Target, a STAS domain-containing protein from Rhodospirillales: MDYAFTTIEGCDGILLSGRCTYEDGTRFHDMLRDWDFAASPKVPIDLRFVTFIDSAAIGMMFILANRCREAGGHIIASGAAPHILRALRRAALDRYMEFR

Starting antibody Fv, with heavy (H:) and light (L:) chains each numbered sequentially: VH: QVQLLESGGKLVKPGGSLRLSCAASGFTFSDYAMIWIRQAPGKGLEWISYIWLFPGVPIYADSLMGRFTISRDNAKNSLYLQMNSLRTEDTAVYYCARDYFIFEPGIGVFFLIDHWGQGTLVTVSS VL: DIVMTQSPLSLPVTPGEPASISCRSSQSFDPSKGNNDLEWYLQKPGQSPQLLIYLISNRFSGVPDRFSGSGSGTDFTLKISRVEAEDAGVYYCMQGLEYPFTFGGGTKVEIK

Predicted starting complex, target first:
């Protein structure tokens, strides 16, 4: 998994790419540490380049969503491939973030 | 061999509380999301709550009005359902189930409810 | 919540005859958005439910090939090509699209 902080539709956001798996724990922790949750009430996440997600990476997405909600914000995730979006919705992650 | 065994179902009065347990064995419990599903006598199936594997994020049907709390203890291979302010309409057999994550080339990632326990009966009556 | 409506409610069947069970969703399944998580379960008398079909048409491991699932949009069907005595029970469809995930009301298959 690679991540980049970038501008998405005029807001500071996060681009995720590649395979998101249990092996990405350190990179995910670094991303959470470096992201300023208090400065951004909306957090757009671009999933267009995510090619695979496992159950551990779905758990990391729950952690991200909870951190954002604790800061009074919310996540808008977009562009997931159909089978990725199916898995994220089947995990009920749409209770914690918006999928477009 | 995968085994899920619910326990704690009994007769309780309306307004009472009850804690159900589900003991898991034969698999790595911490790798699976877990589910509570209930069935009132002579009725259909109702999904009650869902708890993610890690972090243990609970998800509830909005209709439960915050009366039920799902939890898990991965060190003890156990799933729990705390039920408060019980009503007669909560009378049901309560099943625990596991949600099995699969990747298959050509299909992608998806989940199956591949194993259910035998259920435990909760009766709410005066 | 997505409402799943099954028909018929009761289905008496002569052994060896085909059976067909319908499930209708209050929301359309759009495969381009990954909306294809339609499942079928059988609850035999006195038993907990067991998975038969996942993702509309895929048989779960150990399920006989006389069971088949099909459908799209809002309309889905479970077919049993030749009903056997062991197929008696209540059949449920379930949507895995949007939480809370919901079951149909059930179809009771009885052997005449």
């Amino acid at each position: 998994m690679d991540y980049a902080f970038t501008t998405i539709e005029g807001c500071d956001g996060i681009l995720l790419s590649g395979r998101c798996t249990y092996e990405d724990g350190t990179r995910f922790h670094d991303m959470l540490r470096d992201w300023d949750f208090a400065a951004s009430p909306k957090v757009p996440i671009d999933l267009r380049f995510v090619t695979f997600i496992d159950s551990a990476a779905i758990g990391m997405m729950f952690i991200l969503a909870n951190r954002c909600r604790e800061a009074g914000g919310h996540i808008i995730a977009s562009g997931a491939a159909p089978h990725i979006l199916r898995a994220l919705r089947r995990a009920a992650l749409d209770r914690y973030m918006e999928f477009r | 061999q995968v085994q899920l065994l619910e326990s704690g179902g009994k007769l309780v009065k309306p307004g009472g509380s009850l804690r159900l347990s589900c003991a898991a064995s034969g698999f790595t419990f911490s790798d699976y999301a877990m589910i509570w599903i209930r069935q009132a006598p002579g009725k259909g199936l109702e999904w009650i709550s869902y708890i993610w594997l890690f972090p243990g994020v609970p998800i509830y049907a909005d209709s439960l009005m915050g009366r039920f709390t799902i939890s898990r203890d991965n060190a003890k291979n156990s799933l729990y359902l705390q039920m408060n302010s019980l009503r007669t309409e909560d009378t049901a057999v309560y099943y625990c189930a596991r949600d099995y994550f699969i990747f298959e080339p050509g299909i992608g990632v998806f989940f199956l409810i591949d194993h259910w326990g035998q259920g435990t009966l909760v009766t709410v009556s005066s | 919540d997505i409402v799943m409506t099954q028909s018929p409610l009761s289905l008496p069947v002569t052994p060896g005859e085909p059976a067909s069970i319908s499930c209708r969703s209050s929301q359309s399944f759009d495969p381009s958005k990954g909306n294809n998580d339609l499942e079928w379960y059988l609850q035999k008398p006195g038993q907990s439910p067991q998975l038969l079909i996942y993702l509309i048409s895929n048989r779960f491991s150990g399920v006989p090939d006389r069971f088949s699932g099909s459908g799209s949009g809002t309309d889905f069907t479970l077919k049993i090509s030749r009903v056997e005595a062991e197929d008696a029970g209540v059949y449920y469809c379930m949507q895995g699209l949007e939480y809370p995930f919901t079951f149909g009301g059930g179809t009771k298959v009885e052997i005449k």

Every structure and every effect on binding described here is a computational prediction, not a measurement.

## Step 1: CDR-H2 and CDR-L3

Swapping H:F54→H together with L:F101→E is predicted to destabilize the complex severely. In the starting design, H:F54 only grazes the target's G59, while L:F101 lies against the target's R90. A glutamate might seem a natural partner for arginine, yet no reliable binding arrangement emerges. Both swaps replace a hydrophobic ring with something more polar, and either could be responsible.

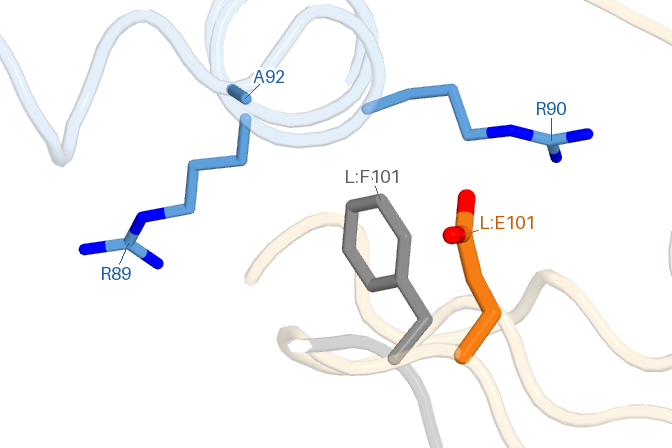
The L:F101→E swap near R89, R90 and A92, with the old side chain in gray, the new one in orange and target residues in blue. The close-ups each come from a single predicted structure, whose polar contacts are dashed; only those that persist from model to model count as bonds in the text.

## Step 2: A leucine in CDR-L3

With L:L97→Y, the variant comes out far behind in the prediction. The leucine makes only glancing contact with the target's R89, and the tyrosine variant cannot be placed with confidence. So slight a contact does not explain the loss, though the larger ring may disturb the loop itself.

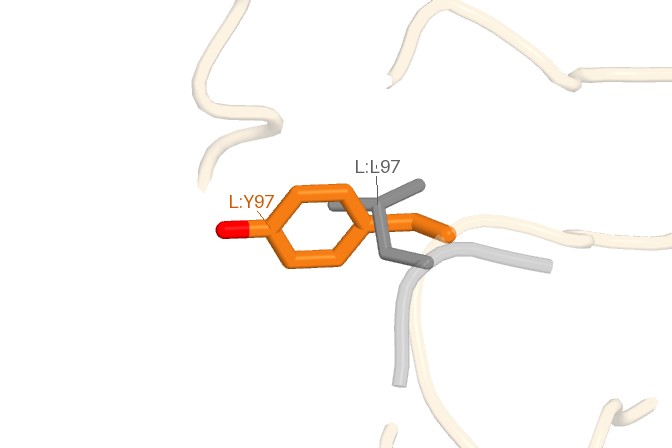
The L:L97→Y swap, with no target residue near enough to be drawn.

## Step 3: An aromatic ring in CDR-H3

H:F103→Y is predicted to stabilize the complex, and this variant becomes the working design. Both the old and new rings rest on F52, in a loop of the target. Tyrosine keeps the aromatic pairing and adds a hydroxyl, which may suit a partly exposed position. No new hydrogen bond to the target appears, so the contacts leave the gain unexplained.

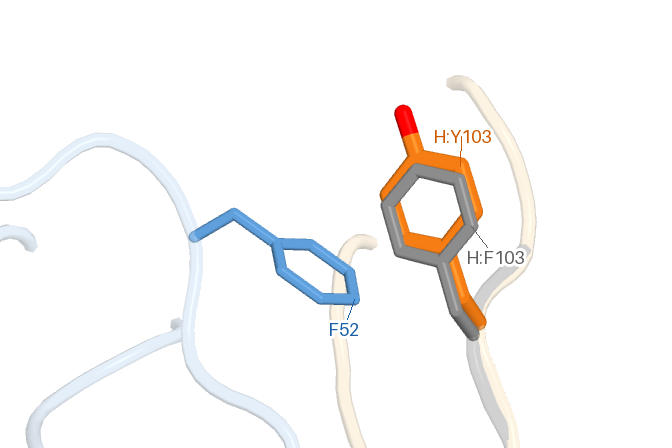
The H:F103→Y swap beside the target's F52.

## Step 4: An isoleucine in CDR-H3

The swap H:I107→Y falls far behind in the prediction. H:I107 uses its backbone to hydrogen-bond with R86, on a target helix, and with tyrosine there the model finds no convincing complex. Tyrosine has the same backbone groups, so the likelier trouble is a bulky ring that keeps the loop from presenting them properly.

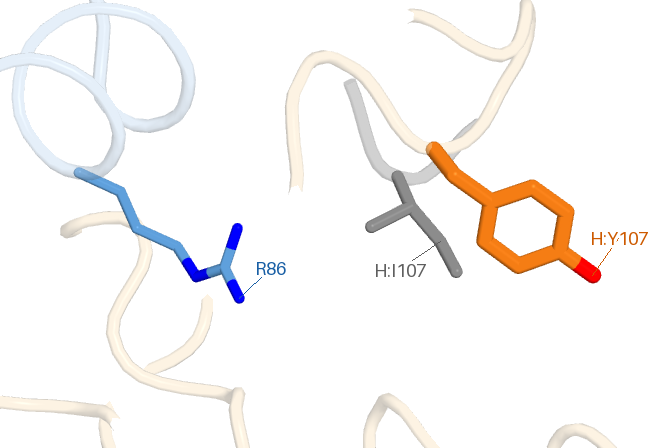
The H:I107→Y swap next to the target's R86.

## Step 5: CDR-H3 and CDR-L1

Combining H:I107→L with L:P31→V leaves predicted stability essentially unchanged, and neither swap is kept. Leucine preserves the backbone bond to R86, and valine brushes the target's P82 as lightly as proline did. H:F111 picks up contact with A91, to no evident benefit. Together with step 4, this suggests that H:107 accepts an aliphatic side chain of similar size more readily than a large ring.

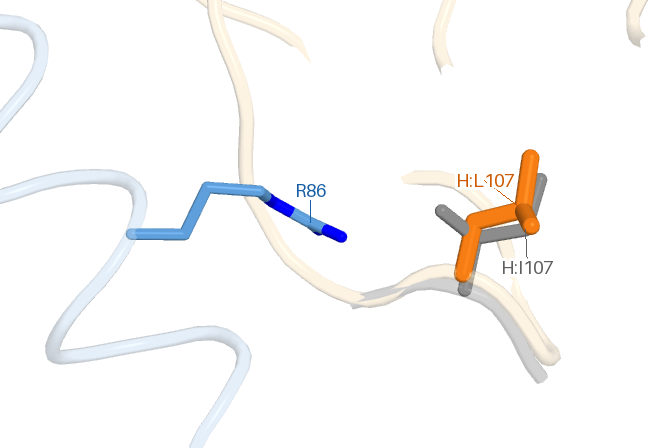
The H:I107→L swap with the target's R86.

## Step 6: CDR-H2 and CDR-L1

A large destabilization is predicted for H:Y50→W paired with L:E39→K. In the working design, H:Y50 covers the target's A91 and L:E39 sits at the fringe of R90. The variant has no dependable placement on the target. Tryptophan may crowd the small alanine, or lysine may repel the arginine, but the two effects cannot be separated here.

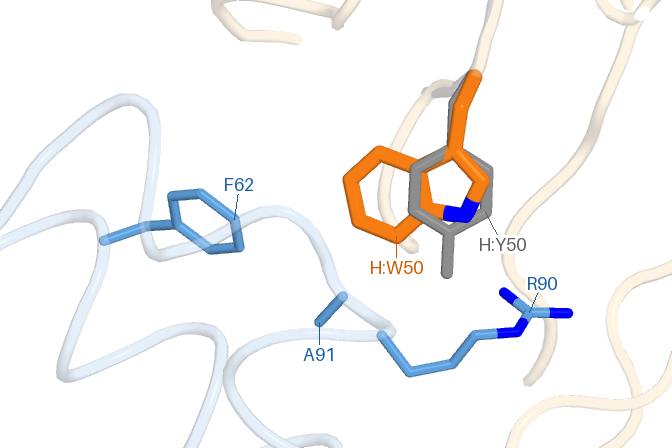
The H:Y50→W variant laid onto the earlier design's pose, with the target's F62, R90 and A91.

## Step 7: A glycine in CDR-L3

L:G96→L comes out behind in the prediction. Where glycine hardly reaches R90, leucine presses against it. H:F111 also gains a backbone hydrogen bond to R90, and H:F101 gains contact with F52 and I53.

However, the backbone bonds from H:P58 to Y96 and from H:Y60 to R95 disappear, as does the contact of H:V109 with A87. Filling the space beside R90 seems to shift the fit at the expense of other parts of the interface.

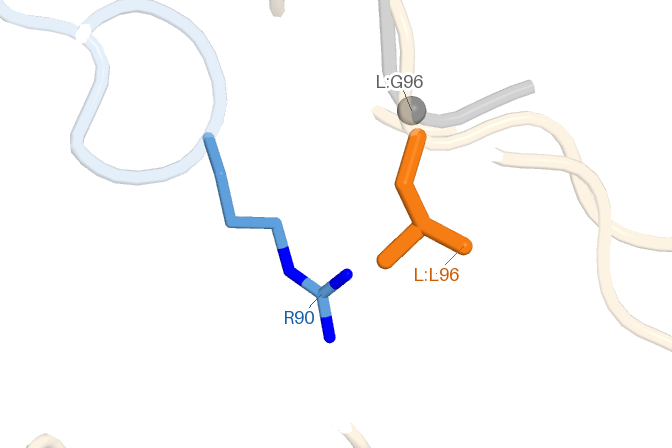
The L:G96→L swap beside the target's R90.

## Step 8: A valine in CDR-H3

H:V109→D is predicted to destabilize the complex strongly. Valine nestles against the target's F52 and A87 while its backbone hydrogen-bonds to H83 and R86. Aspartate trades these contacts for salt bridges with R86 and R90, and the antibody shifts on the target.

H:Y100 now reaches D54 and S55, but H:Y50 leaves A91, H:W52 leaves S55 and H:P55 leaves G59. The new charge pairs apparently cannot make up for the lost backbone bonds and the disrupted fit of CDR-H2.

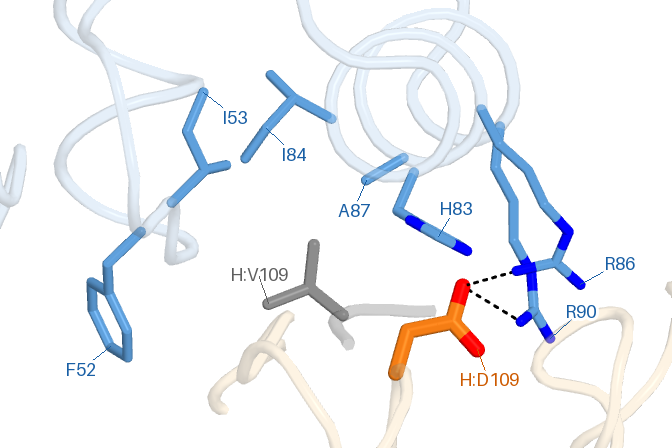
The H:V109→D swap among the target's F52, I53, H83, R86, A87 and R90.

## Step 9: An asparagine in CDR-L1

The prediction puts L:N36→Q behind the working design. Asparagine hydrogen-bonds to R86, whereas glutamine, with the same amide on a longer arm, only skims it. The neighboring L:D37 comes against R86 and loses its salt bridge to R90. H:V109 also loses its backbone bond to H83, and H:F111 its contact with A87. The amide's reach seems to matter as much as its chemistry.

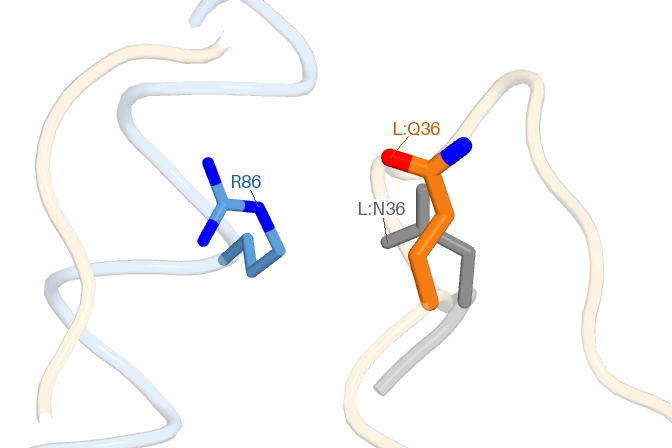
The L:N36→Q swap near the target's R86.

## Step 10: An aromatic ring at L:36

L:N36→Y is also predicted to destabilize the complex. The hydrogen bond to R86 is gone, and the tyrosine finds no lasting partner on the target. H:Y50 gains contact with A92 and H:F111 with S55, but the backbone bond from H:Y60 to R95 is lost. As with glutamine, H:V109 lets go of H83 and H:F111 of A87, suggesting that this light-chain asparagine helps to position CDR-H3.

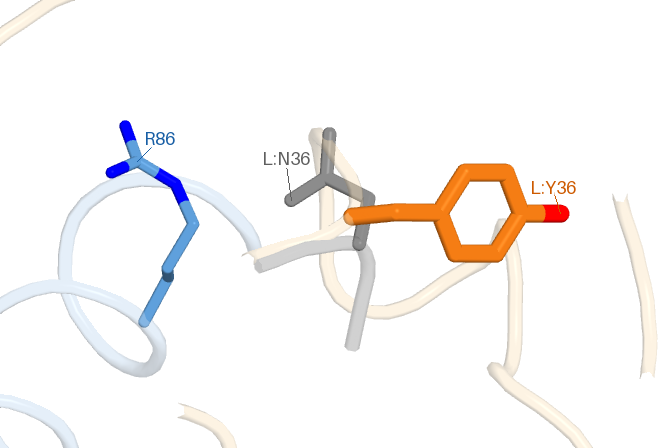
The L:N36→Y swap near the target's R86.

## Step 11: Acidic residues in CDR-H2 and CDR-L3

Introducing H:I59→E and L:Y99→D together sends the variant far behind in the prediction. Both original residues lie against the target's A92, and L:Y99 also meets R95. With the two acids, no credible complex is modelled. Although arginines are nearby, alanine offers a carboxylate no partner, so this patch probably needs nonpolar cover. Neither swap can be blamed alone.

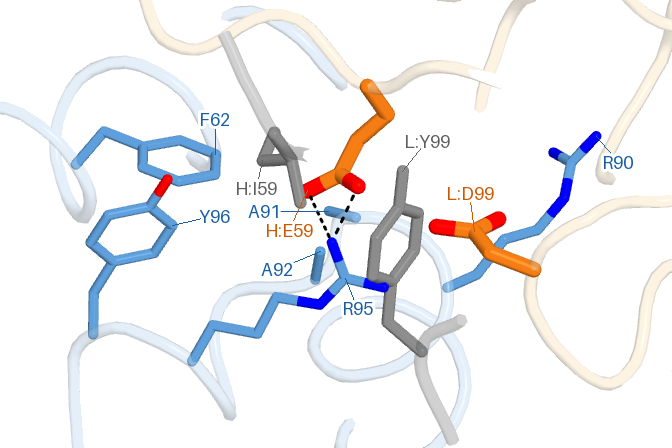
The H:I59→E and L:Y99→D swaps around the target's R90, A91, A92, R95 and Y96.

## Step 12: CDR-H2 and CDR-H3

The pair H:P58→T and H:F111→L is predicted to be strongly destabilizing. H:P58 makes a backbone hydrogen bond to the target's Y96, and the H:F111 ring spans I58, A87 and R90, bridging two helices. The model cannot settle on a position for the variant. Threonine may loosen a backbone that proline held in shape, leucine may be unable to replace the broad ring, or both.

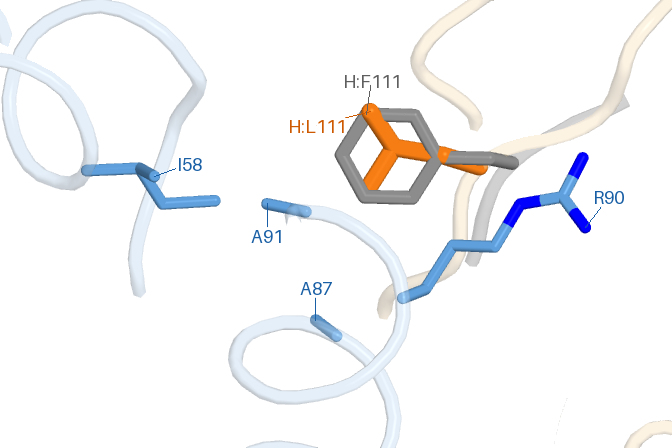
The H:F111→L swap among the target's I58, A87, R90 and A91.

## Step 13: A tryptophan and a glycine

H:W52→F with L:G96→R comes out far behind in the prediction. The CDR-H2 tryptophan lies across the target's S55, I58, F62 and A91, while the CDR-L3 glycine sits just within reach of R90. No trustworthy arrangement remains after the swaps. Phenylalanine would cover less of this largely hydrophobic surface. Arginine brings a like charge toward R90, along with bulk at a position where leucine was already unfavorable, so the tryptophan's share of the loss is uncertain.

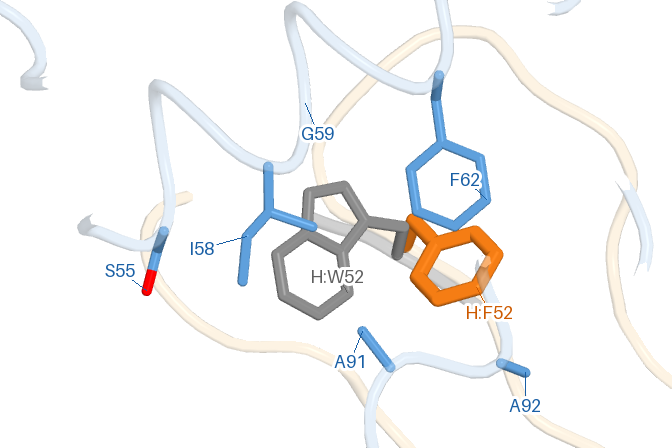
The H:W52→F variant laid onto the earlier design's pose, with the target's S55, I58, F62 and A91.

## Step 14: A glycine and a phenylalanine

Together, H:G56→N and L:F101→L are predicted to stabilize the complex, and both enter the working design. Position H:56, in CDR-H2, has no persistent target contact before or after. In CDR-L3, leucine touches R90 more lightly than phenylalanine did.

L:Y99 now lies along R90 and hydrogen-bonds to both its side chain and its backbone, while the framework residue H:D62 loses its salt bridge to R95. The smaller leucine may make room for L:Y99, although the asparagine could contribute through loop shape.

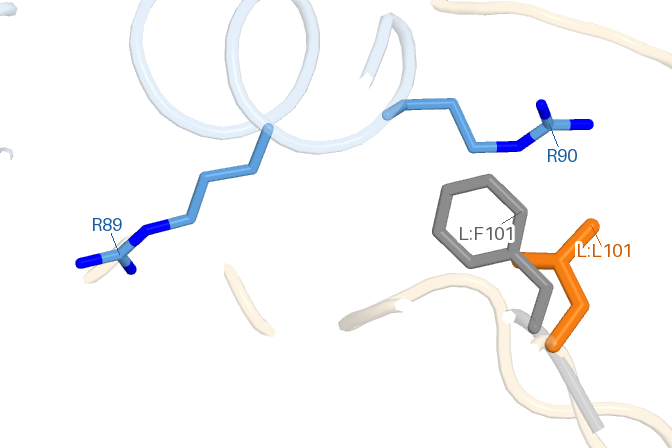
The L:F101→L swap near the target's R89 and R90.

## Step 15: A larger aliphatic residue at H:109

H:V109→I comes out level with the working design in the prediction and is not adopted. Isoleucine retains valine's contacts with F52, H83 and A87, along with the backbone bonds to H83 and R86, and it also reaches I53. The site evidently has room for the extra carbon, but more hydrophobic contact brings no clear reward.

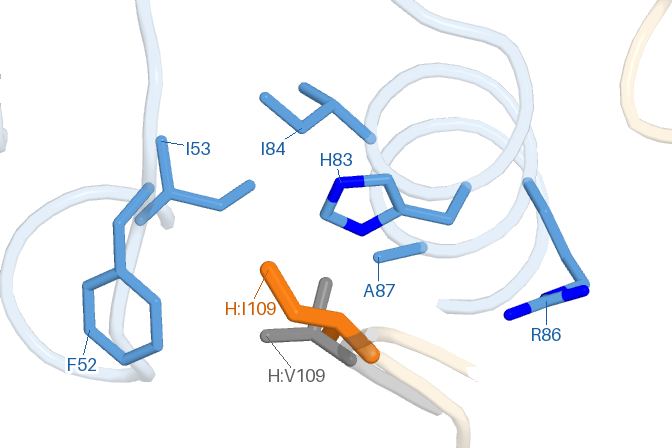
The H:V109→I swap among the target's F52, I53, H83, R86 and A87.

## Step 16: L:36 in a new background

Made in the updated working design, L:N36→Y again comes out behind in the prediction. This time tyrosine keeps a hydrogen bond to R86 and also lies against it. Yet H:I107 loses its backbone bond to that arginine, and H:V109 loses both its backbone bond and its side-chain contact with H83. Every replacement tried at L:36 breaks the backbone bond to H83, which suggests that longer side chains here unsettle CDR-H3.

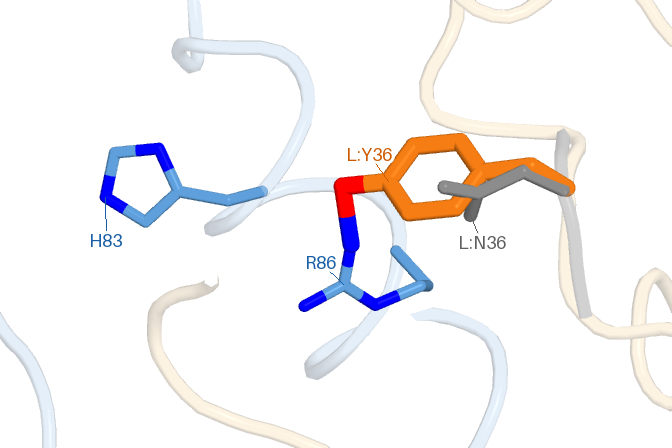
The L:N36→Y swap with the target's H83 and R86.

## Step 17: CDR-H2 and CDR-H3

H:I59→W combined with H:V109→N comes out ahead in the prediction, and both swaps are kept. Tryptophan offers a broader surface to A92 and R95, the same residues that isoleucine touched. Asparagine gives up valine's nonpolar contacts but hydrogen-bonds to the backbone of I53. Unlike the similarly sized but charged aspartate of step 8, it preserves the backbone bonds to H83 and R86.

Elsewhere, H:F101 gains contact with I53 and A87, and L:E98 forms a salt bridge with R89. H:F111 leaves I58, and L:Y99 loses its bond to the R90 side chain. The improvement belongs to the pair, since neither swap is tested alone.

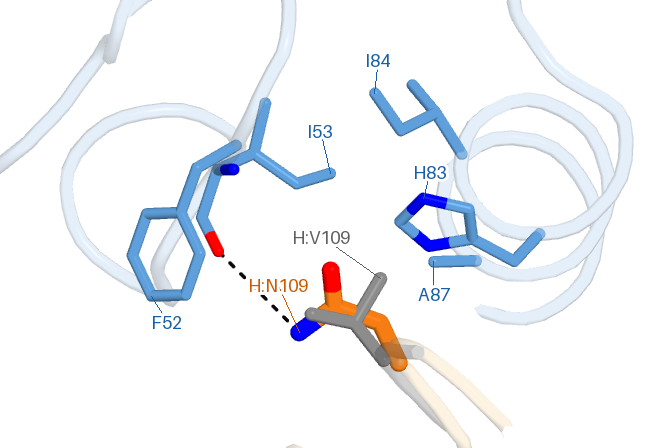
The H:V109→N swap among the target's F52, I53, H83 and A87.

## The resulting design

The best design overall carries H:G56→N, H:I59→W, H:F103→Y, H:V109→N and L:F101→L. It comes out far ahead of the starting antibody in the prediction, with a confidently modelled interface.

Final sequence: VH: QVQLLESGGKLVKPGGSLRLSCAASGFTFSDYAMIWIRQAPGKGLEWISYIWLFPNVPWYADSLMGRFTISRDNAKNSLYLQMNSLRTEDTAVYYCARDYFIYEPGIGNFFLIDHWGQGTLVTVSS VL: DIVMTQSPLSLPVTPGEPASISCRSSQSFDPSKGNNDLEWYLQKPGQSPQLLIYLISNRFSGVPDRFSGSGSGTDFTLKISRVEAEDAGVYYCMQGLEYPLTFGGGTKVEIK

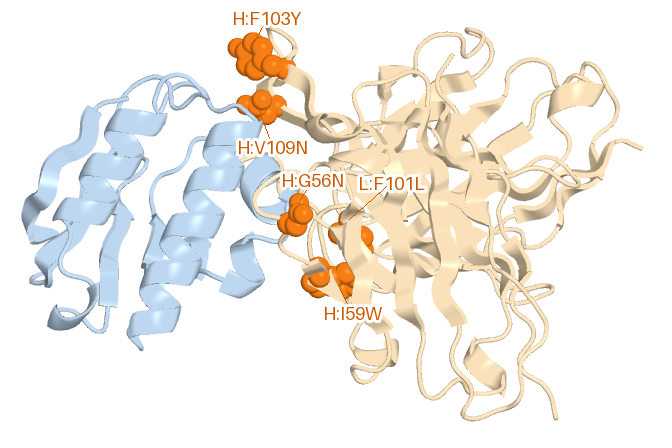
The whole final complex, with the target in pale blue, the antibody in pale orange and side chains that differ from the start as orange spheres.

## What the target asks of a binder

The predictions favor nonpolar cover for the target's helical surface at I58, F62, I63, A87 and A91. H:Y50, H:W52, H:P55, H:V57, H:F101 and H:F111 provide it, mostly with rings. Beside this surface, tyrosine at H:103 suits F52, and a large hydrophobic residue at H:59 covers A92 and R95.

The target's R86 and R90 anchor the polar part of the interface. R86 is held by the short amide of L:N36 and by the backbone at H:107 and H:109. The favored side chains there are aliphatic at H:107 and compact and uncharged at H:109. R90 pairs with H:D99 and L:D37 and is flanked by H:F111 and L:Y99, with glycine at L:96 and leucine at L:101 apparently leaving it room.

The predictions argue against longer side chains at L:36, added bulk at L:96, L:97 or H:107, and acids placed in nonpolar sites simply because an arginine is near. New contacts tend to be a poor trade when they cost the backbone hydrogen bonds to H83, R86 or Y96.